# Tuning a nanobody against a MIP18 family-like protein

An arginine stands on one of the target's helices, a long, charged side chain at the edge of a largely hydrophobic patch. The target is a MIP18 family-like domain-containing protein from Saccharophagus degradans, and the binder is a nanobody.

Target sequence: MPSPFTDKTKPLYLERMNTALEVHGDFLQGMAFTDIELHGNTLIFTVKPTGICNQPPQLKAFTDIANILTLSGDTLKFEIVEAMG

Starting nanobody: QVQLQESGGGLVQAGGSLRLSCAASGGFVLIYSMAWFRQAPGKAREFAAGIDLIKGITDYEDSVKGRFTISRDNAKNTMYLQMNSLKPEDTAVYYCAASGSISVLPGSSESYYDYWGKGTQVTVSS

The two are predicted to dock like this:
């Protein structure tokens, strides 16, 4: 299955997701989505900075924004992972 | 293309309750806000309730405030309208609407919503 996240479309998704993230009440400077990939039926959202997902309010903020994307009609799973270094 | 499908409408006695559902489909689209509008017979379609999906901020038309609750179930990609203490004047076709723009939820204007369902009938009898 071709991913909807191509070299042309992925930057637009990231820009819109990061704009939404910046207005979230638990946003902290330095937080961002840096990548989106679709692996099978799982969306993989890569985020920064390292360690941010150990902070429950900031992990929830990423999760809240990830959920506004998932309107496919099928239940998609997603994971939030951190960028290396 | 985003598609919205309402369900849960029907006939109910005054004082009763119904829960409307709006399921969204259509691929990988960012939905920033959703709303319910209603159109009573012979009247213009009017805003009833809306929700901002980033902050969870809700807004309600005065005539439904305290009786209707809008919510979203993130696990099911479904928005709900819980309607309690129903009155005959709540009789209308109820439409689900959604916005793909990151604008602040203004509440009442149809022009803020990019996607619309076909509607579900709610009839409240005496």
């Amino acid at each position: 299955m071709p991913s909807p996240f191509t070299d042309k479309t992925k930057p637009l998704y990231l820009e819109r997701m990061n704009t939404a993230l910046e207005v979230h009440g638990d946003f902290l400077q330095g937080m961002a989505f840096t990548d989106i990939e679709l692996h099978g039926n799982t969306l993989i959202f890569t985020v920064k900075p390292t360690g941010i997902c150990n902070q429950p309010p900031q992990l929830k903020a990423f999760t809240d924004i990830a959920n506004i994307l998932t309107l496919s009609g099928d239940t998609l799973k997603f994971e939030i992972v951190e960028a290396m270094g | 293309q985003v598609q919205l499908q309402e369900s849960g409408g029907g006939l109910v006695q005054a004082g009763g309750s119904l829960r409307l559902s709006c399921a969204a489909s259509g691929g990988f689209v960012l939905i920033y806000s959703m709303a319910w509008f209603r159109q009573a017979p012979g009247k213009a379609r009017e805003f009833a309730a809306g929700i901002d999906l980033i902050k969870g901020i809700t807004d309600y038309e005065d005539s439904v405030k305290g009786r209707f609750t809008i919510s979203r179930d993130n696990a099911k990609n479904t928005m709900y309208l819980q309607m309690n203490s129903l009155k005959p004047e709540d009789t209308a076709v109820y439409y689900c609407a959604a916005s793909g723009s990151i604008s602040v939820l203004p509440g009442s204007s149809e022009s803020y919503y990019d996607y619309w369902g076909k509607g579900t009938q709610v009839t409240v009898s005496s």

Residues are numbered sequentially along each chain, without an antibody numbering scheme. All structures and outcomes here were computed rather than measured, so each change in binding is a model's prediction.

That arginine is the target's R16. At the start, the nanobody's CDR1 lay between it and the target loop around L71, while CDR2 met the helical residues A20 and V23. Each variant was built on the working design, the best so far, and compared with it. Substitutions always refer to the nanobody.

## 1. Y32->R + L53->F + K55->V

This variant was strongly disfavored by the calculation and had no reliable pose. Y32 in CDR1 had hydrogen-bonded to the target's R16 and packed against R16 and I68. In CDR2, L53 had grazed target I68 and K55 had rested on target V23. An arginine facing R16 could be repelled, though the other substitutions may share the blame.

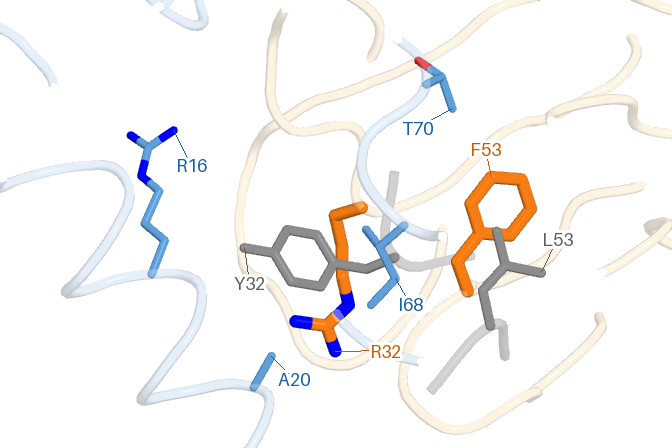
Y32->R and L53->F near target R16, A20 and I68, with old side chains in gray, new ones in orange and target residues in blue. Dashes in these pictures mark polar contacts in a single prediction; only those that persist from model to model count as bonds in the text.

## 2. G26->L + L53->D + S101->R

The calculation strongly disfavored this trio, leaving its placement uncertain. The original residues had only brushed the target: G26 at S72, L53 at I68 and S101 at R16. Such light contacts explain little, although losing glycine's flexibility or bringing a positive charge toward R16 could be costly.

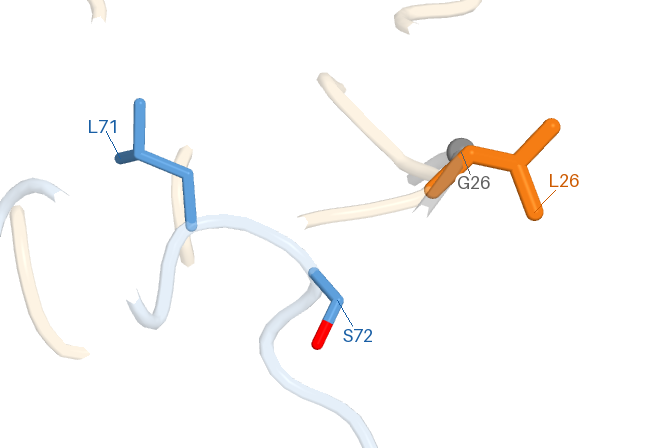
G26->L beside target L71 and S72.

## 3. F28->S + Y32->W + L53->G

These substitutions were heavily disfavored, and no dependable complex emerged. F28 in CDR1 had nestled among the target's P4, F5, Y13, L38, L43 and L76, a hydrophobic pocket that serine is too small and polar to fill. That is a plausible cause, but Y32 also lost its hydroxyl and L53 its side chain.

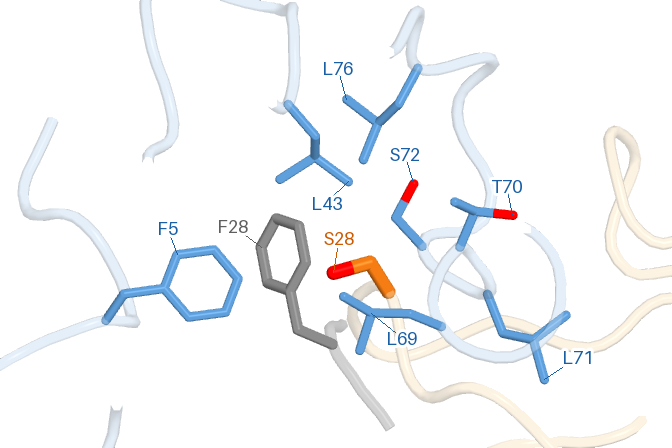
F28->S laid onto the earlier design's pose, among target F5, L43, L69 and L76.

## 4. L30->P

Proline here was strongly disfavored by the calculation. L30 in CDR1 had packed against the target's R16, M17, I68 and L69, and the model could not confidently dock its replacement. Proline has a shorter reach and constrains the backbone, either of which might spoil the fit.

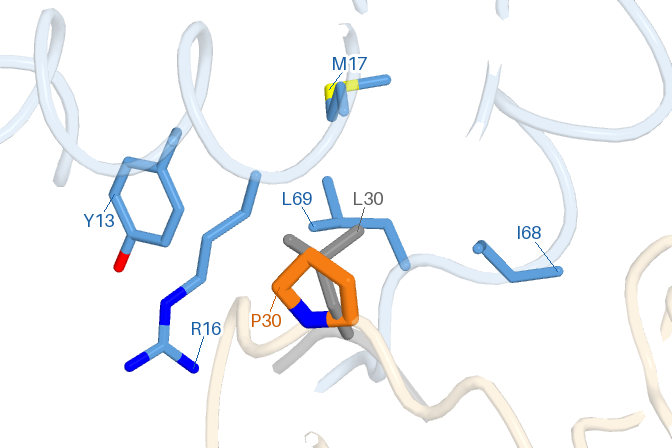
L30->P among target R16, M17, I68 and L69.

## 5. L30->W

The calculation came out heavily against tryptophan, with no trustworthy pose. Its rings are hydrophobic but much larger than leucine. The space between target M17, I68 and L69 probably selects for shape as well as greasiness.

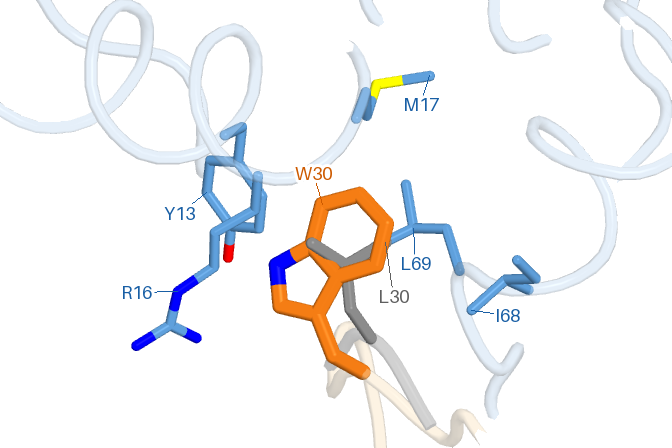
L30->W with target Y13, M17, I68 and L69.

## 6. G27->D + F28->E + I31->V

This CDR1 combination was sharply disfavored, and its binding mode was unresolved. G27 had skimmed target L71 and S72, while I31 had packed on L71 and shared a backbone hydrogen bond with target I68. Burying glutamate in F28's hydrophobic pocket looks expensive, but that effect was not isolated.

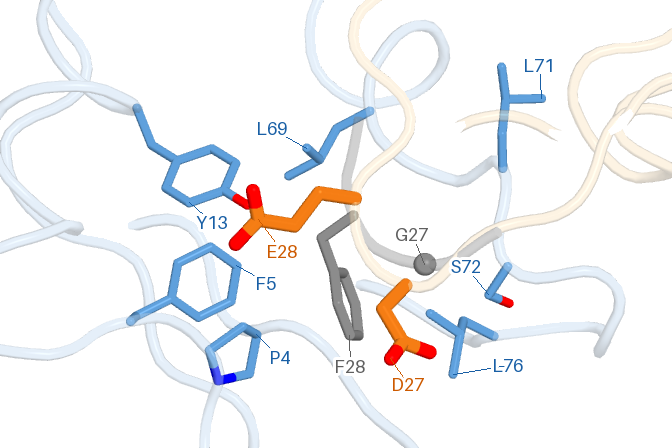
F28->E and G27->D laid onto the earlier design's pose, near target F5, Y13, L71 and S72.

## 7. F28->M + V29->Y + I31->F

The variant was strongly disfavored and could not be placed with confidence. V29 had only lightly touched the target's I68 and L69. All the new side chains were largely hydrophobic, so shape may have been the problem: F28 lost its flat ring while two nearby positions gained bulky ones.

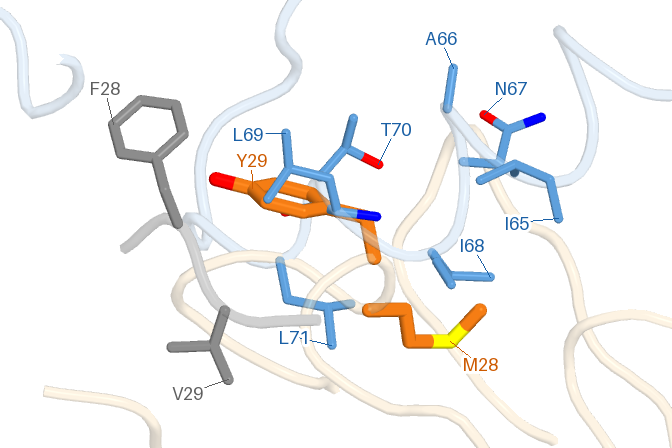
F28->M and V29->Y laid onto the earlier design's pose, near target I68, L69, T70 and L71.

## 8. L30->N

Asparagine was disfavored by a wide margin and yielded no convincing pose. It is close to leucine in size, but its amide needs hydrogen-bond partners. The nonpolar side chains of target M17, I68 and L69 presumably offered little in exchange for the water it would shed.

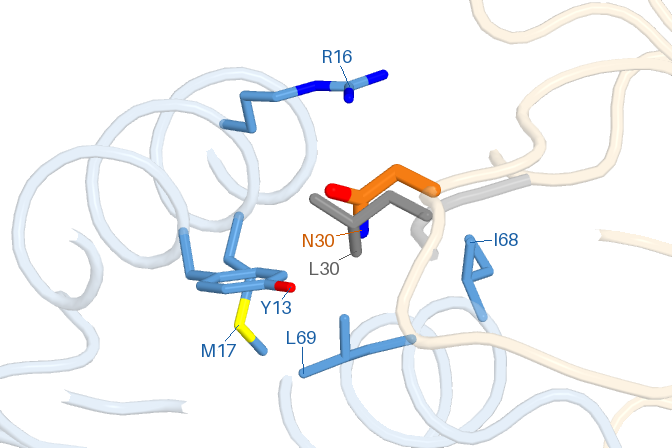
L30->N facing target M17, I68 and L69.

## 9. K55->N

The calculation strongly disfavored this CDR2 substitution, and the pose became uncertain. Lysine had packed on the target's V23, a modest contact that hardly explains so large an effect. Its length or positive charge may have mattered, since asparagine has neither.

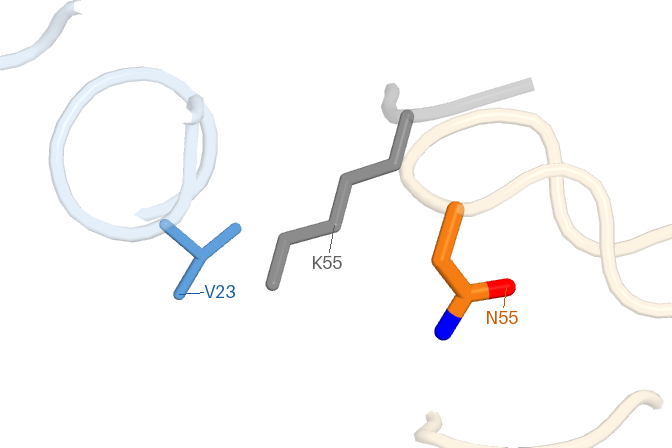
K55->N next to target V23.

## 10. V29->M + Y32->Q + G100->D

Together these were heavily disfavored, with no reliable docking. Both Y32 and the backbone of G100 in CDR3 had hydrogen-bonded to the target's R16. Aspartate might seem a natural partner for arginine, but any benefit could have been outweighed by losing glycine's flexibility, removing the tyrosine ring or lengthening V29.

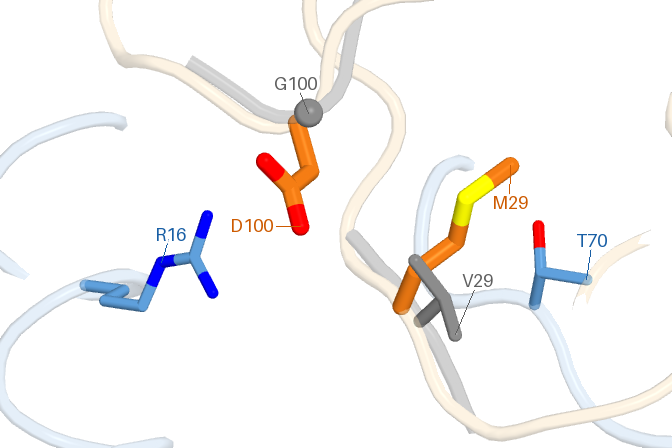
V29->M and G100->D with target R16 and T70.

## 11. Y112->D

This substitution was favored by the calculation and joined the working design. Neither tyrosine nor aspartate at this CDR3 position made lasting contact with the target. Elsewhere, the backbones of G26 and F28 gained hydrogen bonds to target T70, while framework N74 stopped packing on target N67.

The effect appears indirect, perhaps a shift in how the nanobody's loops settled. The contacts do not show how it reached CDR1.

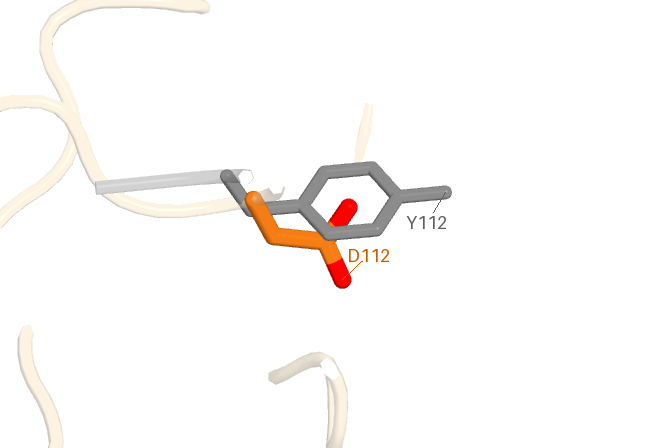
Y112->D, with no target residue close enough to be drawn.

## 12. L30->F + L53->V + I54->L

Against the new working design, this set was strongly disfavored. F30 kept leucine's partners and added target Y13, and V53 packed on target I68. However, I54 had contacted the target's A20, V23, H24 and I65, whereas L54 met only A20 and I68. The backbone hydrogen bonds from G26, F28 and V29 to target T70 also disappeared.

One reading is that the larger ring pushed CDR1 out of position, though the CDR2 changes could also be responsible. Extra packing did not make up for the losses.

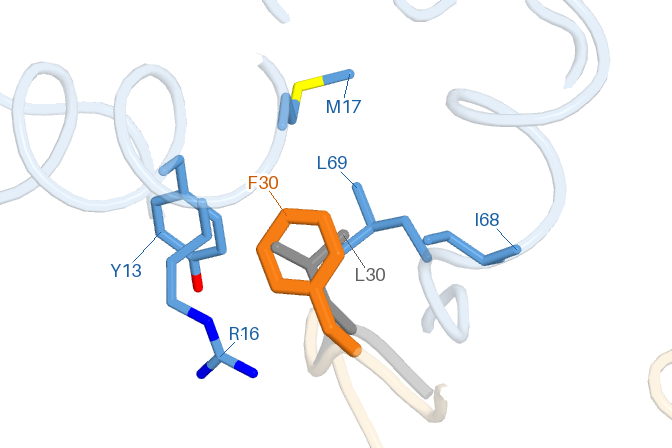
L30->F among target Y13, R16, M17, I68 and L69.

## 13. I31->Y + Y32->K + I54->Q

The calculation heavily disfavored this variant and settled on no clear pose. In the working design, I31 packed on target T70, and Y32 lay against target A20 and I68 while bonding to R16. Lysine risked repelling that arginine, glutamine brought polarity to I54's mostly hydrophobic patch, and tyrosine added bulk at 31. Any of these could have contributed.

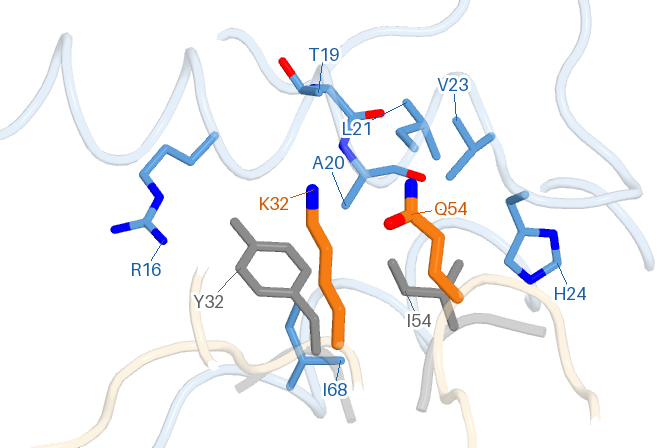
I54->Q and Y32->K laid onto the earlier design's pose, near target R16, A20, V23 and H24.

## 14. F28->H + Y32->D + G100->D

These three were sharply disfavored, leaving no credible pose. Histidine kept a ring for the pocket around target F5, Y13 and L69, but a smaller, more polar one. The aspartates replaced residues that already hydrogen-bonded to target R16, and their complementary charge did not rescue the combination.

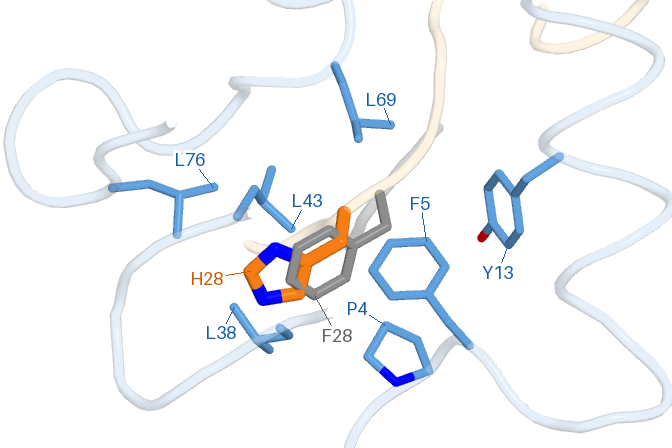
F28->H among target P4, F5, Y13, L43 and L69.

## 15. I31->S

Serine was strongly disfavored by the calculation, and the docking lost its definition. I31 had bonded backbone to backbone with target I68 and packed against target T70. Serine could in principle keep the bond, so the branched hydrophobic side chain likely mattered, for packing or for holding CDR1 in shape.

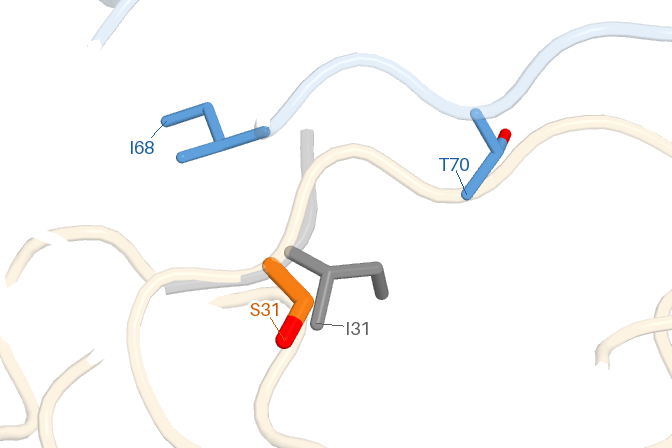
I31->S laid onto the earlier design's pose, beside target I68 and T70.

## 16. L30->R

The calculation disfavored arginine by a large margin and found no dependable arrangement. A long, charged side chain replaced one tucked against target M17, I68 and L69, right beside the positive R16. With the other replacements at 30, this suggested a site that suits leucine's particular size and nonpolar character.

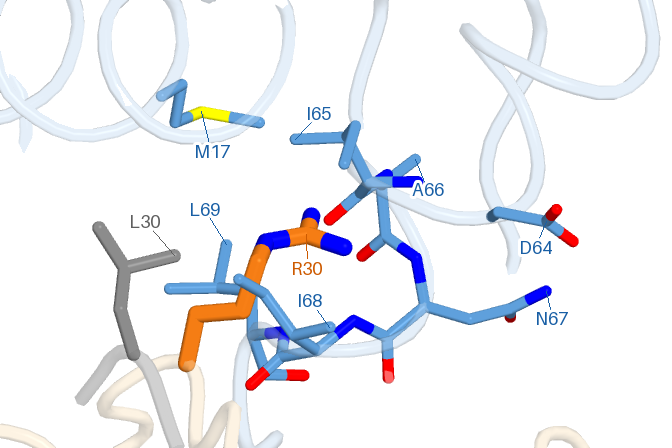
L30->R laid onto the earlier design's pose, near target M17, I65, I68 and L69.

## 17. D52->E + L53->N + K55->R

This CDR2 trio was favored by the calculation and was carried forward alongside Y112->D. E52, like D52, had no persistent target contact. N53 brushed target I68, where L53 had brushed D64 and I68, and R55 touched target V23 more lightly than lysine had. Elsewhere, N74 lost a backbone hydrogen bond to target N67, and I102 stopped packing on target A20.

These contacts do not explain the gain, and no single substitution can take the credit. Arginine did preserve the length and charge that asparagine and valine lacked at 55.

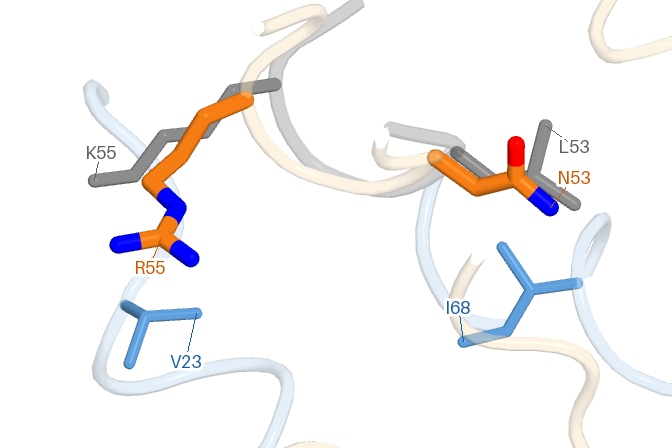
K55->R and L53->N near target V23 and I68.

## 18. G26->N + G27->D + V29->F

This variant was strongly disfavored, with no well-defined pose. In the working design, all three positions had used their backbones to hydrogen-bond to the target: G26 to T70 and L71, G27 to S72, and V29 to T70. Replacing both glycines and enlarging the valine may have prevented CDR1 from lying so closely along that loop.

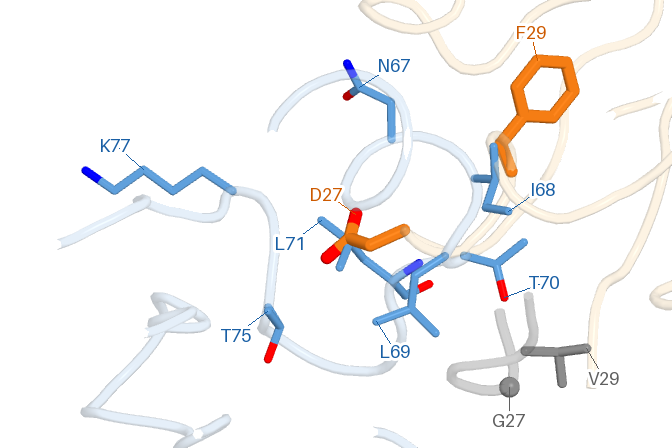
G27->D and V29->F laid onto the earlier design's pose, near target L69, T70, L71 and T75.

## What this target wants

The best design came from variant 17 and carried D52->E + L53->N + K55->R + Y112->D. The calculation strongly favored it over the start, and its predicted interface was confident.

Final nanobody: QVQLQESGGGLVQAGGSLRLSCAASGGFVLIYSMAWFRQAPGKAREFAAGIENIRGITDYEDSVKGRFTISRDNAKNTMYLQMNSLKPEDTAVYYCAASGSISVLPGSSESDYDYWGKGTQVTVSS

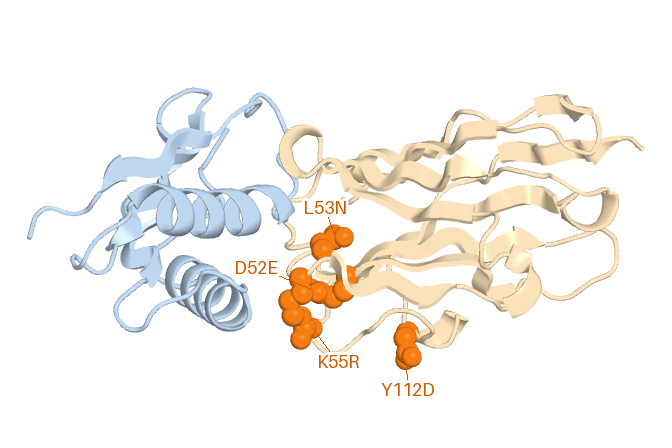
The final complex, with the target in pale blue, the nanobody in pale orange and side chains that differ from the start as orange spheres.

The predictions favor leaving CDR1 intact. G26, G27, F28 and V29 made backbone hydrogen bonds along target T70 to S72, and I31 bonded to target I68. Single substitutions gave the firmest evidence for leucine at 30, against target R16, M17, I68 and L69, and for a hydrophobic side chain like isoleucine at 31. Phenylalanine at 28, against target P4, F5 and Y13, and the glycines before it also look worth keeping, though they changed only in combinations.

The same caveat applies to Y32, which ended up packing on target I68 without its bond to R16, and to I54, whose branched side chain covered target A20, V23, H24, I65 and I68. At 55, the predictions favor a long, positive residue. Around the edges, framework R72 and N77 hydrogen-bonded to the backbone of target N67, N74 bonded to target D64, and I102 rested on target T19.

The changes to avoid are polar or charged residues in the hydrophobic pockets, extra bulk in CDR1 and anything likely to disturb its backbone pairing. The predicted gains came from polar and charged substitutions at or beyond the rim, with the core residues left as they were.